User: How can a nanobody grip a site that mixes acidic and basic side chains with exposed leucines and a flexible-looking N-terminus? The target is a DUF1496 domain-containing protein from Burkholderiales.

Target sequence: MPEGPLQVGAPDPERETSPILDEDEMEDIEPAGPGGSCQFNGVVFRLGDYVLSGSELLRCETPGVWVREGELRTDRLGRS

Starting nanobody: EVQLQASGGGLVQAGGSLRLSCAASGSIDADILWAWYRQSPGKERELVAKSLGESTYLADSVKGRFTISNDAAKNTVDLQMNSLKPEDTAVYYCNARLFYLGSGYWYYPDVWGQGTQVTVSS

Expert: It has to complement the charges and cover the nonpolar surface without stranding polar groups away from water. All structures and binding effects here are computed, not measured. Residues are numbered sequentially along each chain, without an antibody scheme.

User: With the starting nanobody as the reference, what do Ser55Gly and Tyr108Asp do?

Expert: Predicted affinity falls. In CDR3, Tyr108 rests against target Gly4, Pro5 and Tyr50, whereas aspartate finds no lasting partner, and the binder shifts. Ser55 in CDR2 only grazes the target, so the lost ring is the likelier cause.

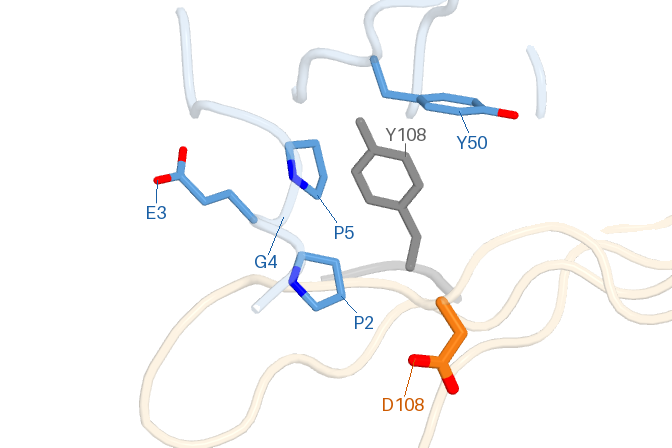
Tyr108Asp near target Gly4, Pro5 and Tyr50, with the old side chain gray, the new one orange and target residues blue. Throughout, dashed lines are the polar contacts of just the one model drawn; some don't hold up in repeat predictions, and the text doesn't count them.

User: What about Leu52Arg, Ser55Ala and Tyr108Phe?

Expert: They are predicted to be severely damaging, leaving no reliable binding arrangement. Leu52 in CDR2 nestles against target Leu57, Glu69, Gly70 and Leu72. A long, charged arginine may suit that largely nonpolar spot poorly, though its effect is not isolated.

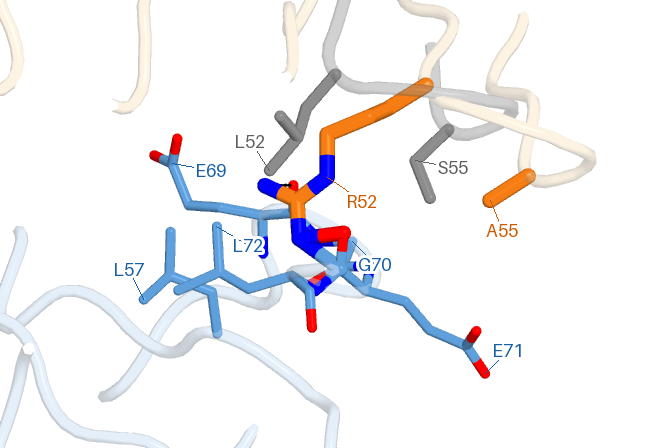
Leu52Arg and Ser55Ala near target Leu57, Glu69, Gly70 and Leu72.

User: And Tyr100Phe with Pro109Asp?

Expert: This mutant comes out ahead in the prediction and becomes the reference. Neither original CDR3 residue holds the target, nor does Phe100, but Asp109 reaches target Met1. The binder also shifts, its Tyr108 trading target Pro5 for Pro2. These small changes do not clearly explain the gain.

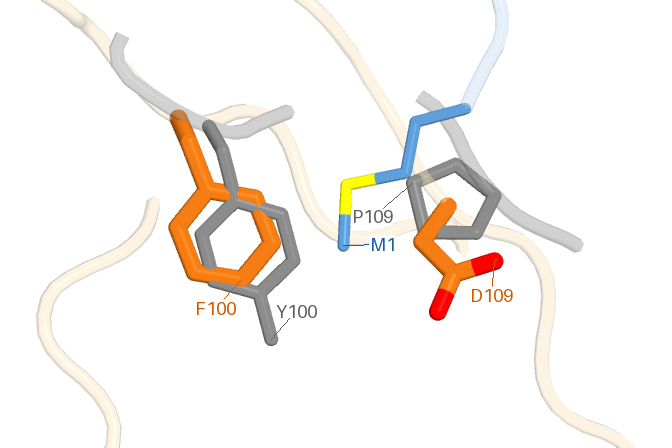
Tyr100Phe and Pro109Asp with target Met1.

User: How do Gly53Asn, Tyr107Asn and Tyr108Asn fare?

Expert: They are expected to enhance affinity and are carried forward. Asn53 hydrogen-bonds to the backbone of target Glu71, where glycine offered nothing. The tyrosines' packing on target Met1, Pro2 and Tyr50 goes, but Asn107 keeps a backbone bond to target Gly4. Asn108 switches its backbone bond from target Pro2 to Gly4 and adds a side-chain bond there. Amides plausibly suit exposed backbone, though the credit cannot be divided.

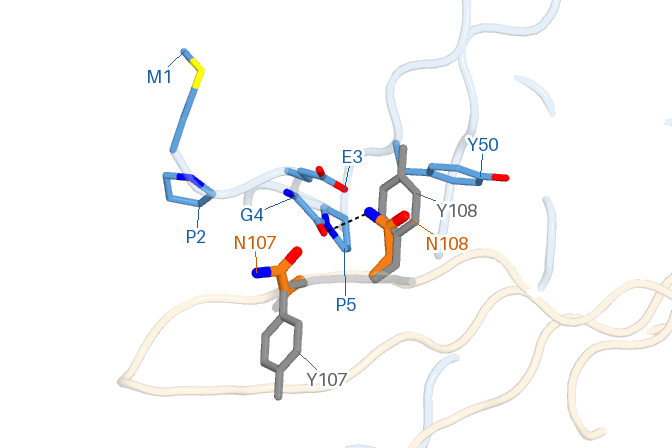
Tyr107Asn and Tyr108Asn beside target Met1, Pro2, Gly4 and Tyr50.

User: What happens with Asp29Ala, Asp31Gln and Arg97Lys?

Expert: The set is predicted to be neutral, so the reference stays. In CDR1, Asp29 only skims the target here, and Gln31 keeps the aspartate's contacts with target Leu72 and Arg73. Lys97 still leans on target Tyr50 without arginine's hydrogen bond, suggesting that bond is dispensable.

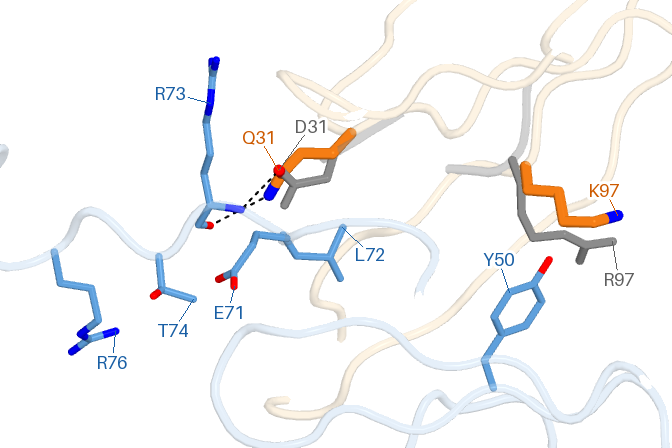
Asp31Gln and Arg97Lys with target Tyr50, Leu72 and Arg73.

User: And Asn53Lys with Ser55Thr?

Expert: Predicted affinity falls sharply, and no dependable complex emerges. Lysine removes the amide that bonds to target Glu71 and brings positive charge near target Arg73. Threonine adds a branch beside target Glu69 to Glu71. Either could be responsible.

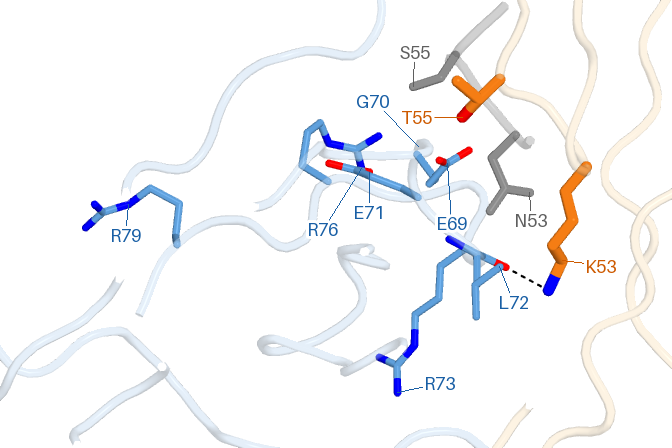
Asn53Lys and Ser55Thr near target Glu69, Gly70, Glu71 and Arg73.

User: What does Gly102Arg do alone?

Expert: It is predicted to be advantageous and joins the reference. Glycine makes no persistent contact, while arginine lies against target Met1. Binder Phe100 now meets Met1 too, Trp106 packs against target Gly4, and Asn108 gains a backbone bond to target Pro2. The longer side chain may help CDR3 settle around the N-terminus.

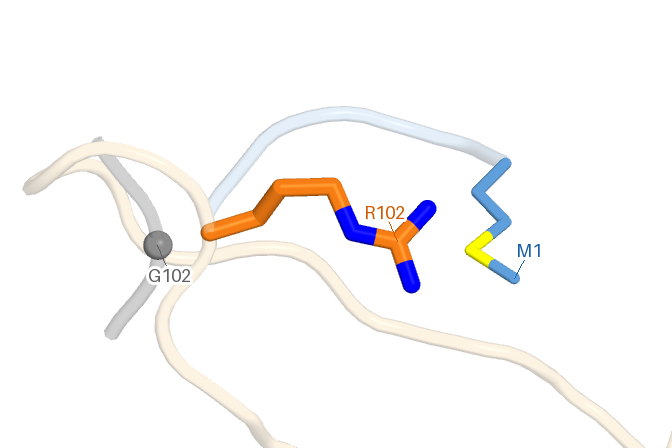
Gly102Arg beside target Met1.

User: How about Asp31Lys, Asn107Asp and Asn108Tyr?

Expert: This mutant comes out far behind in the prediction, with no trustworthy placement. Lysine puts a like charge where Asp31 pairs with target Arg76, while the other mutations replace both asparagines bonded to target Gly4. Both regions change, so the cause is unresolved.

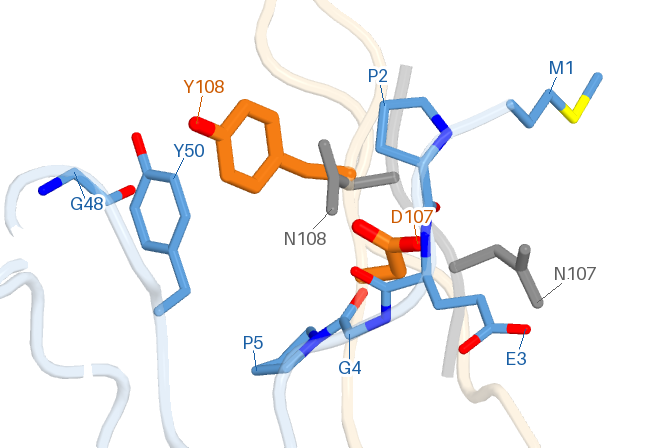
Asn107Asp and Asn108Tyr, overlaid on the reference's position, near target Pro2, Glu3 and Gly4.

User: And Tyr57Arg, Arg102Leu and Asn107Thr?

Expert: They are expected to reduce affinity. Arg57 forms salt bridges with target Glu23 and Glu69, where tyrosine lay against Glu23 and Asp24, but binder Lys50 loses its own bridge to Glu23. Leu102 lets go of target Met1, and although Thr107 keeps its backbone bond to target Gly4, Asn108 loses its equivalent. The new ion pairs apparently cannot offset these losses.

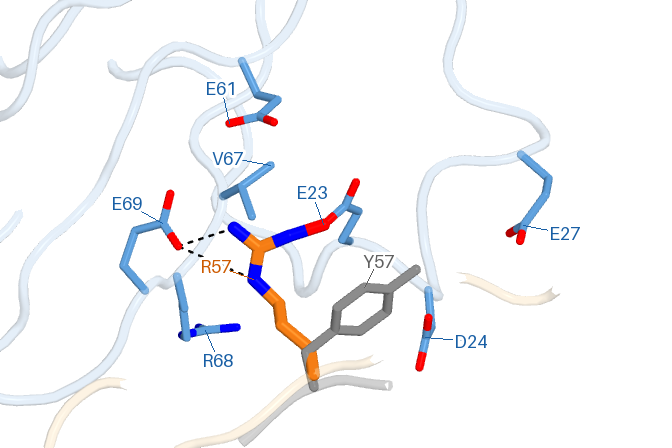
Tyr57Arg near target Glu23, Asp24 and Glu69.

User: What do Asp29Tyr and Phe99Ala do?

Expert: They are predicted to be strongly deleterious. Phe99 in CDR3 covers target Pro5, Tyr50 and Leu57, while alanine touches only Leu72, and the binder shifts. Tyr29 exchanges the aspartate's salt bridges to target Arg76 and Arg79 for contact with Gly78. Uncovering the hydrophobic patch is a plausible cause, although both mutations may contribute.

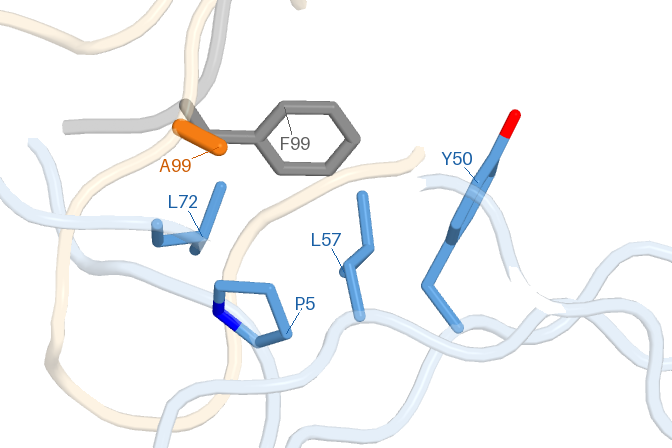
Phe99Ala with target Pro5, Tyr50, Leu57 and Leu72.

User: What about Asp31Asn?

Expert: It is predicted to be tolerated, and the reference is unchanged. The salt bridge to target Arg76 gives way to a hydrogen bond with that residue's backbone, while contacts with target Leu72 and the Arg73 backbone persist. Hydrogen bonding seems to matter more here than negative charge.

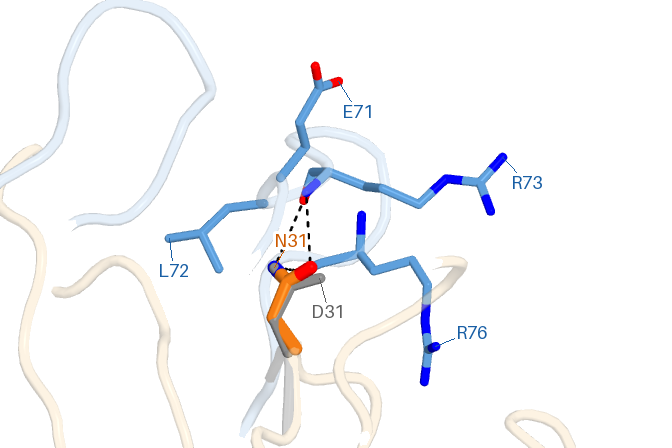
Asp31Asn beside target Leu72, Arg73 and Arg76.

User: And Asn108Thr?

Expert: Predicted affinity falls. Asparagine hydrogen-bonds to the backbone of target Pro2 and Gly4, whereas threonine merely touches Gly4. Binder Phe100 and Arg102 also release target Met1. The shorter, branched side chain may distort the loop's alignment with the N-terminus.

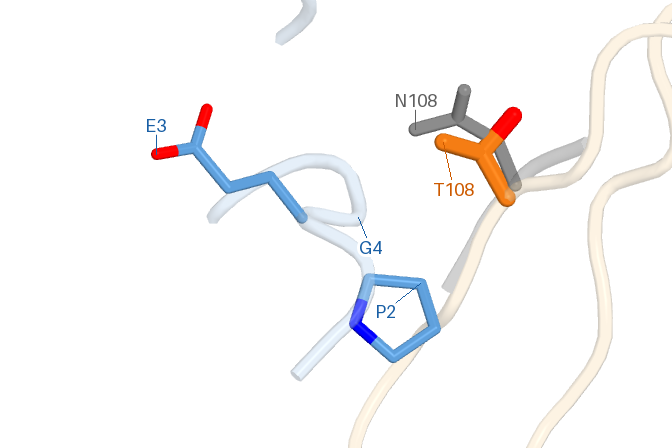
Asn108Thr beside target Pro2, Glu3 and Gly4.

User: How do Lys50Thr and Leu101Thr fare?

Expert: The pair is expected to reduce affinity greatly. Binder Lys50 in CDR2 bridges target Glu23 and Glu69, and threonine reaches neither. Thr101 improves on leucine's glancing contact, bonding to the backbone of target Arg76 and touching Leu77. That points to the missing lysine as the likelier problem.

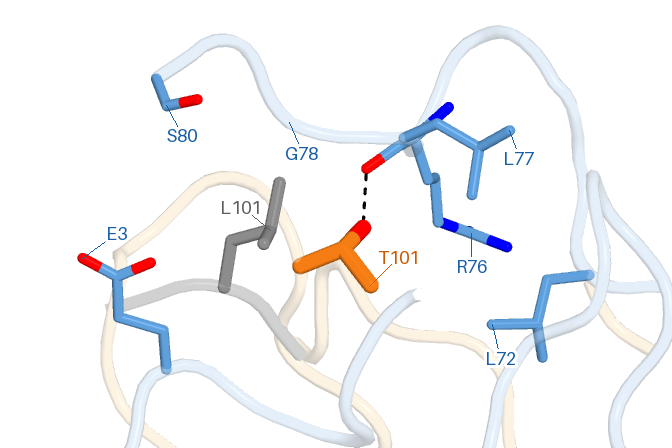
Leu101Thr near target Arg76 and Leu77.

User: What does Phe99Tyr do?

Expert: It is predicted to be highly damaging. The ring keeps target Pro5 but leaves Tyr50 and Leu57 for Leu72. The binder shifts, its Trp106 moves onto the vacated patch, and its Phe100 and Arg102 lose target Met1. This snug, nonpolar site probably has no good place for a hydroxyl.

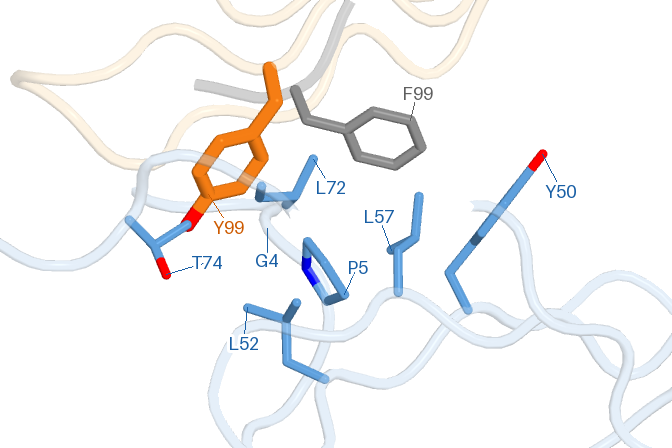
Phe99Tyr among target Pro5, Tyr50, Leu57 and Leu72.

User: And Tyr57His?

Expert: The mutant comes out about level in the prediction and is not adopted. Histidine still lies against target Glu23 and replaces packing on Asp24 with a hydrogen bond. A smaller polar ring seems adequate beside these acids.

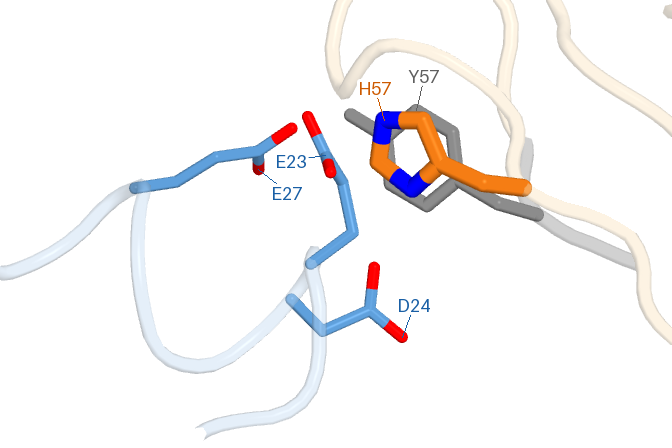
Tyr57His near target Glu23, Asp24 and Glu27.

User: What about Asp29Gly?

Expert: Predicted affinity holds steady, as does the reference. Glycine gives up the salt bridges to target Arg76 and Arg79 and makes no replacement contact. Those ion pairs may be exposed enough that water serves about as well.

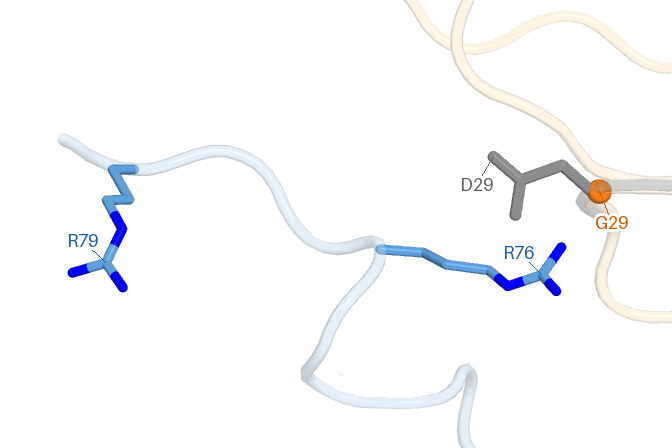
Asp29Gly with target Arg76 and Arg79.

User: How do Asp31Thr, Tyr57Phe and Leu101Tyr fare?

Expert: Predicted affinity falls steeply, with no well-defined complex. Threonine might miss the bond that Asp31 makes to the backbone of target Arg73. Phe57 lacks a polar group beside the target's acids, and Tyr101 adds bulk near target Arg76. None can be singled out.

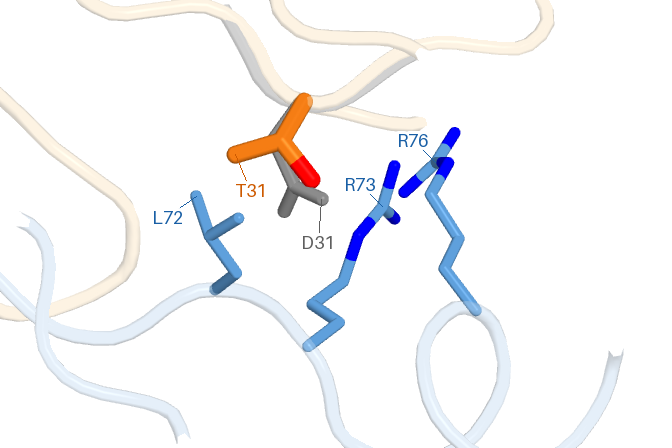
Asp31Thr, overlaid on the reference's position, near target Leu72, Arg73 and Arg76.

User: And Tyr57Ser, Phe99Pro and Leu101Gly?

Expert: They are predicted to be severely deleterious, and the binder's placement becomes uncertain. Serine removes the ring against target Glu23 and Asp24, and proline removes the one over target Pro5, Tyr50 and Leu57. Proline and glycine could also reshape CDR3. The result fits a need for Phe99 without isolating it.

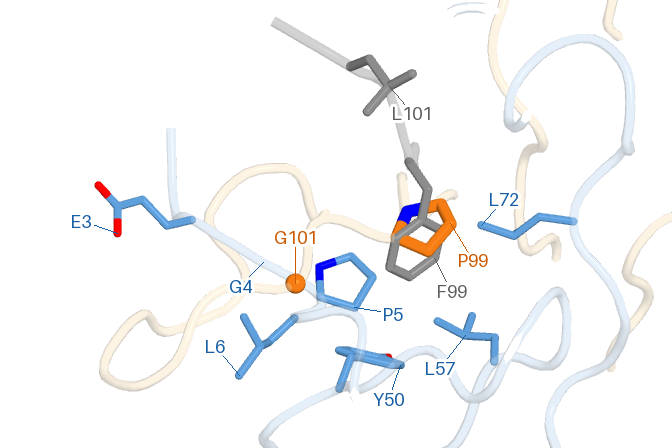
Phe99Pro and Leu101Gly, overlaid on the reference's position, near target Pro5, Tyr50, Leu57 and Leu72.

User: Which design is best overall?

Expert: The reference carrying Gly53Asn, Tyr100Phe, Gly102Arg, Tyr107Asn, Tyr108Asn and Pro109Asp. It comes out far ahead of the start in the prediction, with a confidently modelled interface.

Final nanobody: EVQLQASGGGLVQAGGSLRLSCAASGSIDADILWAWYRQSPGKERELVAKSLNESTYLADSVKGRFTISNDAAKNTVDLQMNSLKPEDTAVYYCNARLFFLRSGYWNNDDVWGQGTQVTVSS

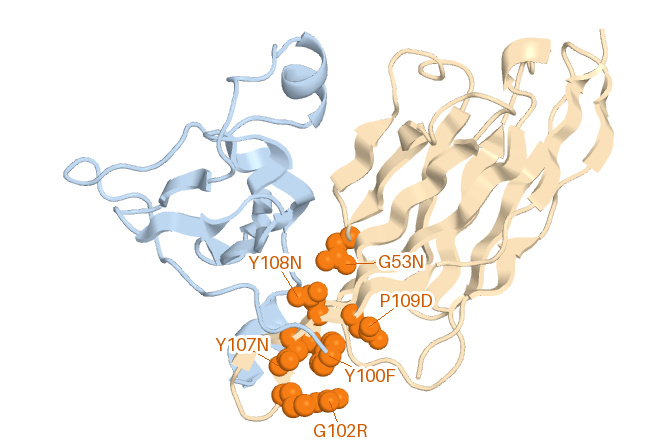
The final complex, with the target pale blue, the binder pale orange and side chains that differ from the start as orange spheres.

User: So what does this target want from a binder?

Expert: The predictions favor a nonpolar center, with binder Phe99 over target Pro5, Tyr50 and Leu57, flanked by binder Leu52 and Trp106. They also favor a CDR3 that hydrogen-bonds along the target's N-terminal backbone, with asparagine at binder position 108 and arginine at 102 against target Met1.

On less direct evidence, they favor binder Lys50 between target Glu23 and Glu69, and binder Asn53 at the backbone of target Glu71. Binder position 31 accepts aspartate, asparagine or glutamine, position 57 accepts tyrosine or histidine, and position 29 can do without its charge.

They disfavor tyrosine at binder position 99 and threonine at 108. Shrinking residue 99, removing the charge at 50, or adding positive charge at 31, 52 or 53 also looks risky, though those changes appear only in combinations.